Client: The target is a YdcF family protein from a Caldilineaceae bacterium: MNKNDGLIVILGAPNDDAGQLSLMAQGRVTLGYRLHRERTWPLLLTGGFGDHFNRTAWPHARYLRQWLLAHGVPSDAILPFVLSRHTGEDASLARPLVEEAQARQLLVVTSDFHVARARFHFRAVFPEYDLDVAGAPYLPLCAPAEQARLVAHEAQRLAELTQTVVNPCQV

The starting minibinder is: MTEEEYKEIVRRYLKKAEEYAEEGDRYGILLLPEEFEEELEKLSKEQKIKMWLFAQSFAKAENPEEREEVIKKYFG

Predicted structure:
Amino acid sequence: MNKNDGLIVILGAPNDDAGQLSLMAQGRVTLGYRLHRERTWPLLLTGGFGDHFNRTAWPHARYLRQWLLAHGVPSDAILPFVLSRHTGEDASLARPLVEEAQARQLLVVTSDFHVARARFHFRAVFPEYDLDVAGAPYLPLCAPAEQARLVAHEAQRLAELTQTVVNPCQV
Amino acid sequence: MTEEEYKEIVRRYLKKAEEYAEEGDRYGILLLPEEFEEELEKLSKEQKIKMWLFAQSFAKAENPEEREEVIKKYFG
Repeated sequence: MNKNDGLIVILGAPNDDAGQLSLMAQGRVTLGYRLHRERTWPLLLTGGFGDHFNRTAWPHARYLRQWLLAHGVPSDAILPFVLSRHTGEDASLARPLVEEAQARQLLVVTSDFHVARARFHFRAVFPEYDLDVAGAPYLPLCAPAEQARLVAHEAQRLAELTQTVVNPCQV
Repeated sequence: MTEEEYKEIVRRYLKKAEEYAEEGDRYGILLLPEEFEEELEKLSKEQKIKMWLFAQSFAKAENPEEREEVIKKYFG
């Protein structure tokens, strides 16, 4: 196991009912794989169960691991899964595993449109960590209407999080 | 699957979970669903998901009282 102070966290995205990774999820795991090859840091995979991203009987993170194993990542480089339902849980449920791994640096992998909100959640949970967030290209693959919807959604969710800091009991 | 077969799978799963907890082996707890993959394949989708979520919650518990609450929540 690589214990040189870094951990790569790959954030989950949708898979279909056969467990095939969406284009979004494939972008994230591909970028995470390249970063793993460059840094040789262990990998933490997120994504459990939820009708909006994974309706199968297996965690989304298991499909990410299957992809990584098929690409030659050794099984001992991959930590147990974070069974999250959304980005806030990606960070909060990851905390015990990050501590167990004794990491001091976190490299979070998400999609380009999602970087700001992912950084917000992970900064809130890991203020003492050296945090970086990498975005896999996804917006260039989208039609303009889909681009606009994703950008607007992220802006709205981030604005709501700013209000949540003032009122902490929000969903 | 019969109710008795399900109860036996749960009994073995919980026994293993408690053994890992006594050893302080959080990763062993989190990997229980994969250790029991053959047994889980016999379960309904809802039951499989419950086994996965139990492992995550049980691994987070910090003391015997919290672990007992997790057992009751998922299998009580």

How does it sit?

Consultant: All structures and outcomes here are computed predictions, not measurements. From the binder's second helix, Tyr27, Leu30 and Leu31 gather around target Pro80, while Arg26, Glu34 and Glu37 form salt bridges with target Glu100, Arg65 and Arg62, respectively. From its third helix, Trp52 lies against target Phe49, Trp58, Pro59, Phe81 and Leu83, and Lys45 and Gln56 hydrogen-bond to the target backbone.

Client: What happens with L30Q and E37T in the binder?

Consultant: This mutant is predicted to bind far worse. Gln30 keeps target Pro80 but loses Leu97, and Thr37 only grazes target Trp58 and Arg62, without the salt bridge. Binder Glu34 also loses its bridge to target Arg65. Either change could be responsible.

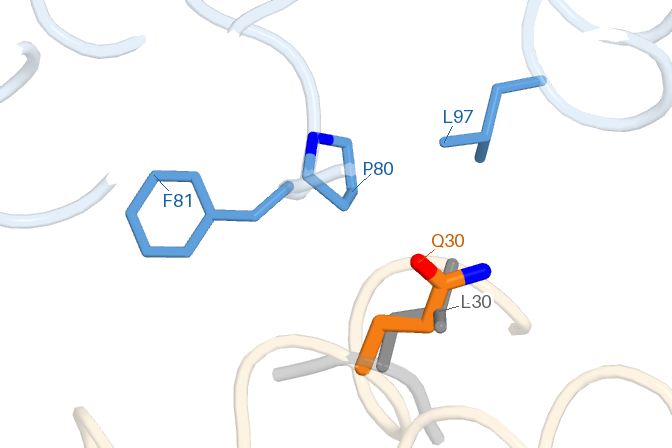
L30Q beside target Pro80, Phe81 and Leu97, with the old side chain gray, the new one orange and the target blue. Dashes in these pictures mark polar contacts in a single prediction; only those that persist from model to model count as bonds in the text.

Client: And L30V alone?

Consultant: It is predicted to weaken binding sharply. Valine also touches target Pro80 but misses Leu97, and the bridge to target Arg65 again disappears. Leucine's reach probably matters, beyond simply being hydrophobic.

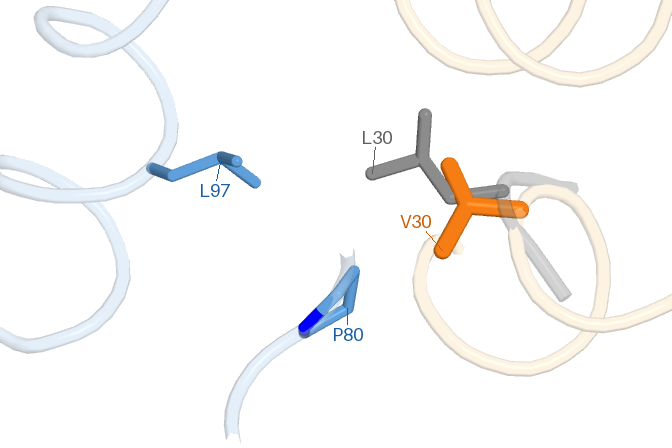
L30V with target Pro80 and Leu97.

Client: What about R26K with Y27F?

Consultant: Predicted binding is much worse. Lys26 keeps the positive charge but loses arginine's bridge to target Glu100. Phe27 retains target Leu79, Pro80 and Glu100 but leaves Leu97. The two effects cannot be separated here.

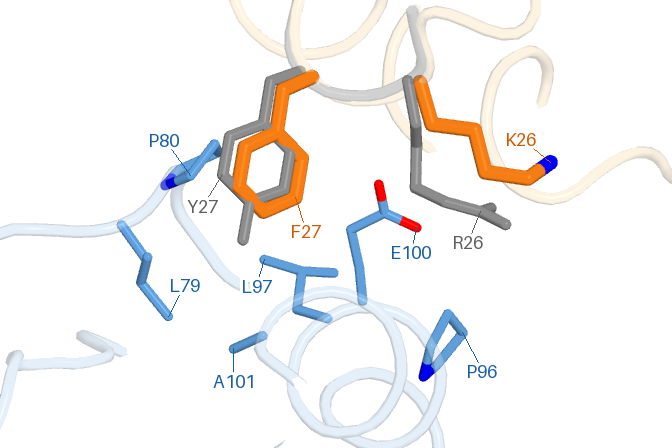
R26K and Y27F near target Leu79, Pro80, Leu97 and Glu100.

Client: How does W52Y fare?

Consultant: It is predicted to bind far worse than the starting design, still the incumbent. Tyrosine touches the same target residues as tryptophan, and only neighboring contacts shift, so the contacts do not readily explain the drop.

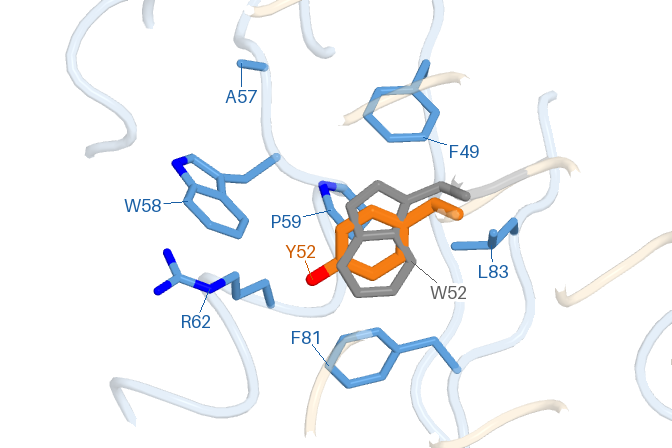
W52Y among target Phe49, Trp58, Pro59, Phe81 and Leu83.

Client: What do E34D and E41K do?

Consultant: Together they are predicted to strengthen binding, and this mutant becomes the incumbent. The shorter Asp34 keeps the bridge to target Arg65. Glu41 has no stable partner, whereas Lys41 rests against target Trp58, which binder Lys48 now joins and Glu37 leaves. Lysine's long chain and positive charge suit an aromatic ring, though neither change can be credited alone.

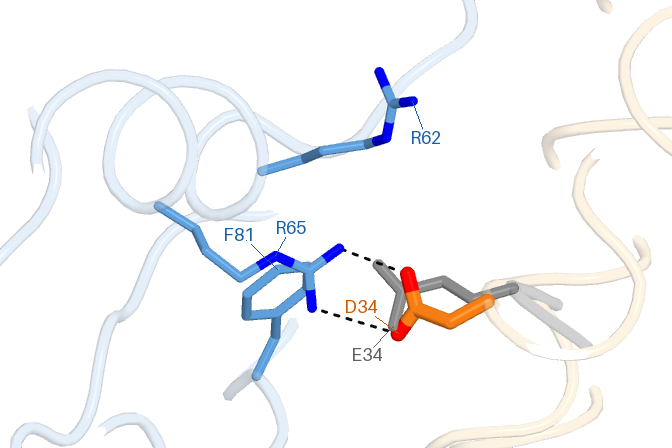
E34D near target Arg62, Arg65 and Phe81.

Client: What if K48F is added?

Consultant: Binding is predicted to weaken greatly. Lys48 lies along target Ala57 and Trp58, but with phenylalanine the binder has no reliable placement, leaving no new contacts to interpret.

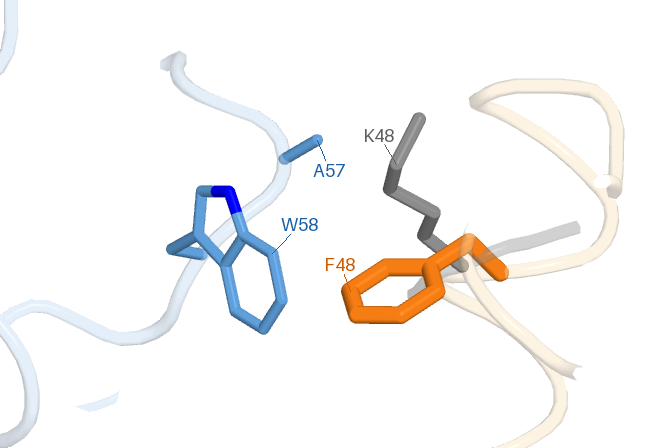
K48F beside target Ala57 and Trp58.

Client: And D34L?

Consultant: That is predicted to bind far worse than the incumbent. Leucine still touches target Arg65 but cannot form a salt bridge, which suggests that the negative charge matters here.

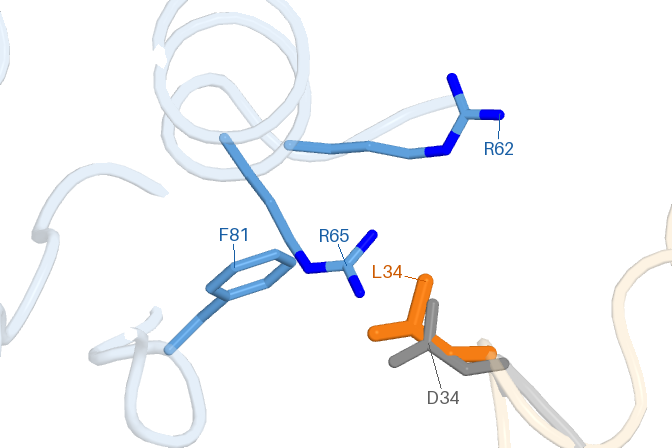
D34L with target Arg62, Arg65 and Phe81.

Client: How about Y27F with I49Q?

Consultant: The pair is predicted to weaken binding. Phe27 keeps tyrosine's contacts and adds target Leu97. Binder Gln49, like isoleucine, touches target Phe49, and it adds a hydrogen bond to the backbone of target Thr56. Placing a polar group against that ring may carry a cost, but this is not isolated.

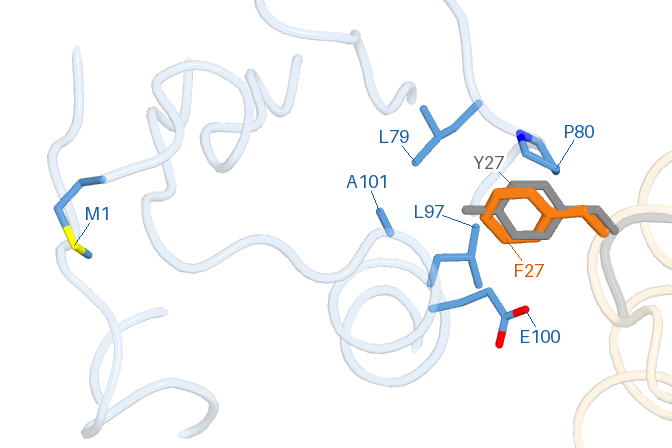
Y27F near target Leu79, Pro80, Leu97 and Glu100.

Client: What does K60Y do?

Consultant: It is predicted to strengthen binding and is carried forward in the new incumbent. In this third-helix position, lysine touches only target Leu93. Tyrosine keeps that contact, hydrogen-bonds to the same residue's backbone and reaches target Pro96. A ring with a hydroxyl plausibly suits a nonpolar patch beside available backbone.

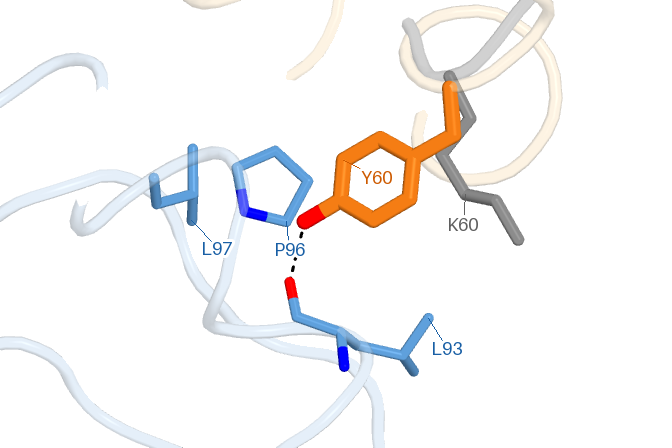
K60Y with target Leu93, Pro96 and Leu97.

Client: And K48Y?

Consultant: The prediction is much worse binding. Tyrosine keeps lysine's contacts with target Ala57 and Trp58, but binder Lys41 and Trp52 both lose that tryptophan. Given the phenylalanine result, a bulky ring here may crowd its neighbors.

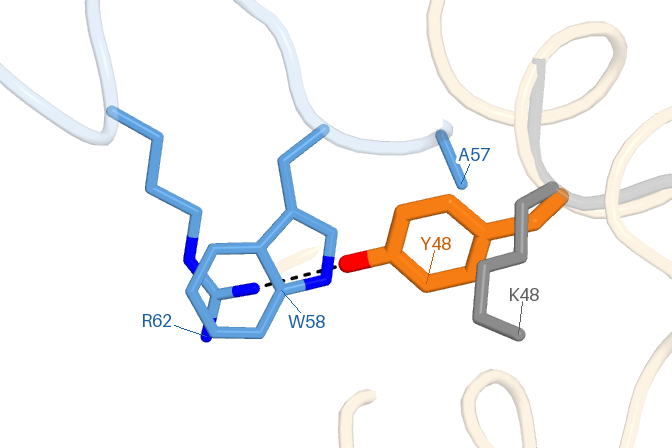
K48Y beside target Ala57, Trp58 and Arg62.

Client: What about Y27F combined with W52Y?

Consultant: Predicted binding is about unchanged, so the incumbent stays. Phe27 matches tyrosine's contacts, while Tyr52 loses target Phe81 but keeps the rest. W52Y alone is predicted to be very costly in the starting design, so its effect apparently depends on the surrounding sequence.

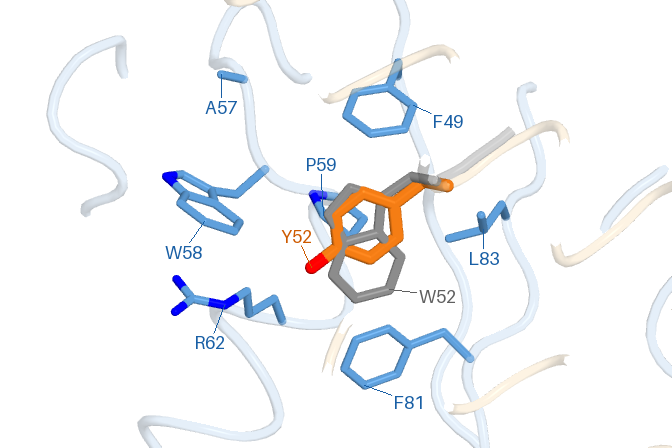
W52Y among target Phe49, Trp58, Pro59, Phe81 and Leu83.

Client: And D34E with Q56Y?

Consultant: These are predicted to weaken binding substantially. Glu34 preserves the bridge to target Arg65. Tyr56 touches target Val82, Leu83 and Leu93 but gives up glutamine's hydrogen bond to the Leu83 backbone. That loss is a plausible cause, though the change at 34 may contribute.

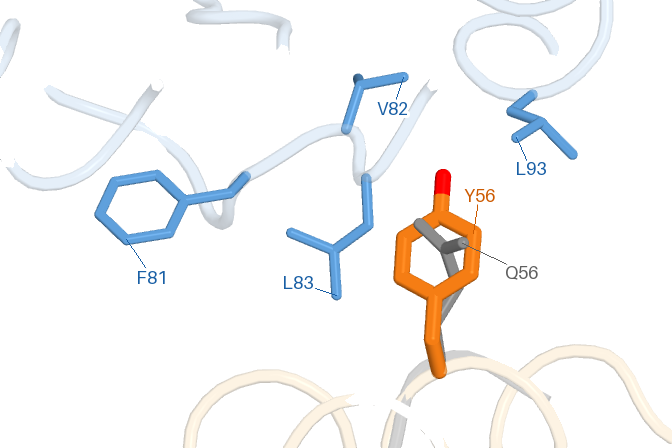
Q56Y near target Val82, Leu83 and Leu93.

Client: How do Y27F and K48I fare?

Consultant: This mutant is predicted to bind about as well as the incumbent, which remains. Both side chains keep their predecessors' contacts, with Ile48 against target Ala57 and Trp58. Apparently 48 can do without a charge, and 27 without a hydroxyl, at least in combination.

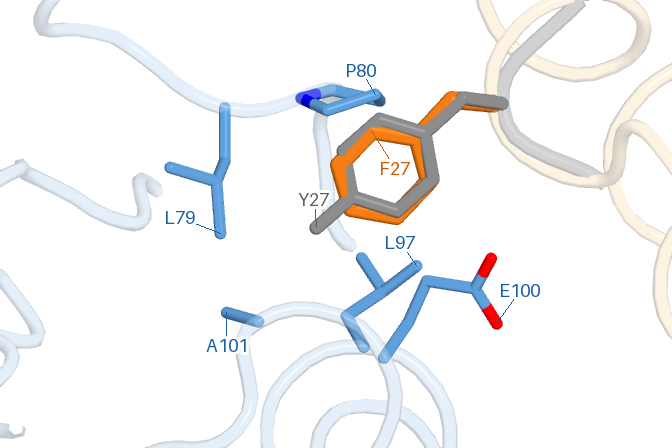
Y27F with target Leu79, Pro80, Leu97 and Glu100.

Client: What about D34S and W52F?

Consultant: They are predicted to make binding far worse. Ser34 loses the bridge to target Arg65 and finds no lasting partner, while Phe52 loses target Phe81. The missing charge echoes D34L, but the smaller ring may share the blame.

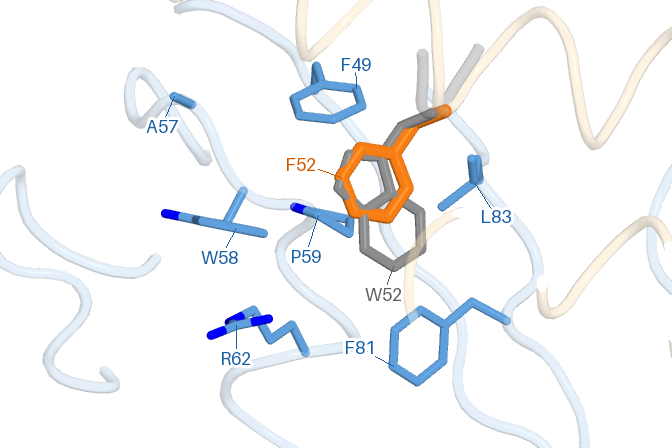
W52F among target Phe49, Trp58, Pro59, Phe81 and Leu83.

Client: And I49W with W52L?

Consultant: Predicted binding weakens drastically. Binder Ile49 and Trp52 both touch target Phe49 in the incumbent, but this mutant has no dependable bound position. Added bulk at 49 or the lost ring at 52 could explain it.

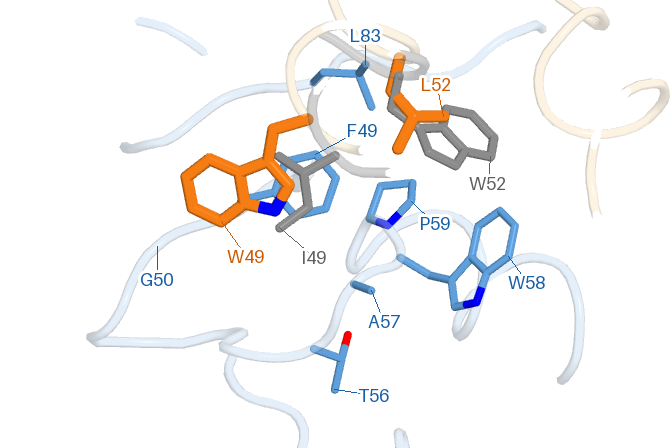
I49W and W52L near target Phe49, Trp58, Pro59 and Leu83.

Client: Which design is best overall?

Consultant: The one carrying E34D, E41K and K60Y, which has a confidently modelled interface and is predicted to bind far better than the start: MTEEEYKEIVRRYLKKAEEYAEEGDRYGILLLPDEFEEELKKLSKEQKIKMWLFAQSFAYAENPEEREEVIKKYFG

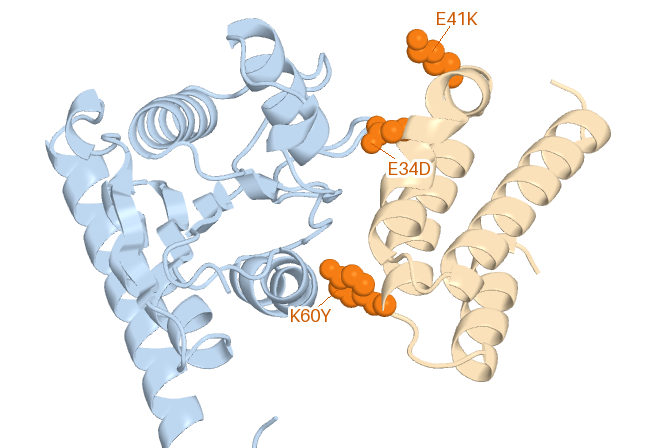
The final complex, with the target pale blue, the binder pale orange and side chains differing from the start as orange spheres.

Client: So what does this target want from a binder?

Consultant: On the binder's second helix, the predictions favor leucine at 30 reaching target Pro80 and Leu97, an aromatic ring at 27, and an acid at 34 facing target Arg65. The best design pairs Asp34 with Lys41 against target Trp58, and keeps the salt bridges from Arg26 and Glu37.

On the third helix, they favor tyrosine at 60 against target Leu93 and Pro96, and a nonaromatic chain such as lysine or isoleucine at 48. Tryptophan is the safest choice at 52, with tyrosine tolerated in one setting. Binder Ile49 and Gln56 seem worth keeping, though that evidence comes only from paired changes.

The predictions argue against shorter or polar side chains at 30, uncharged ones at 34, and aromatic rings at 48.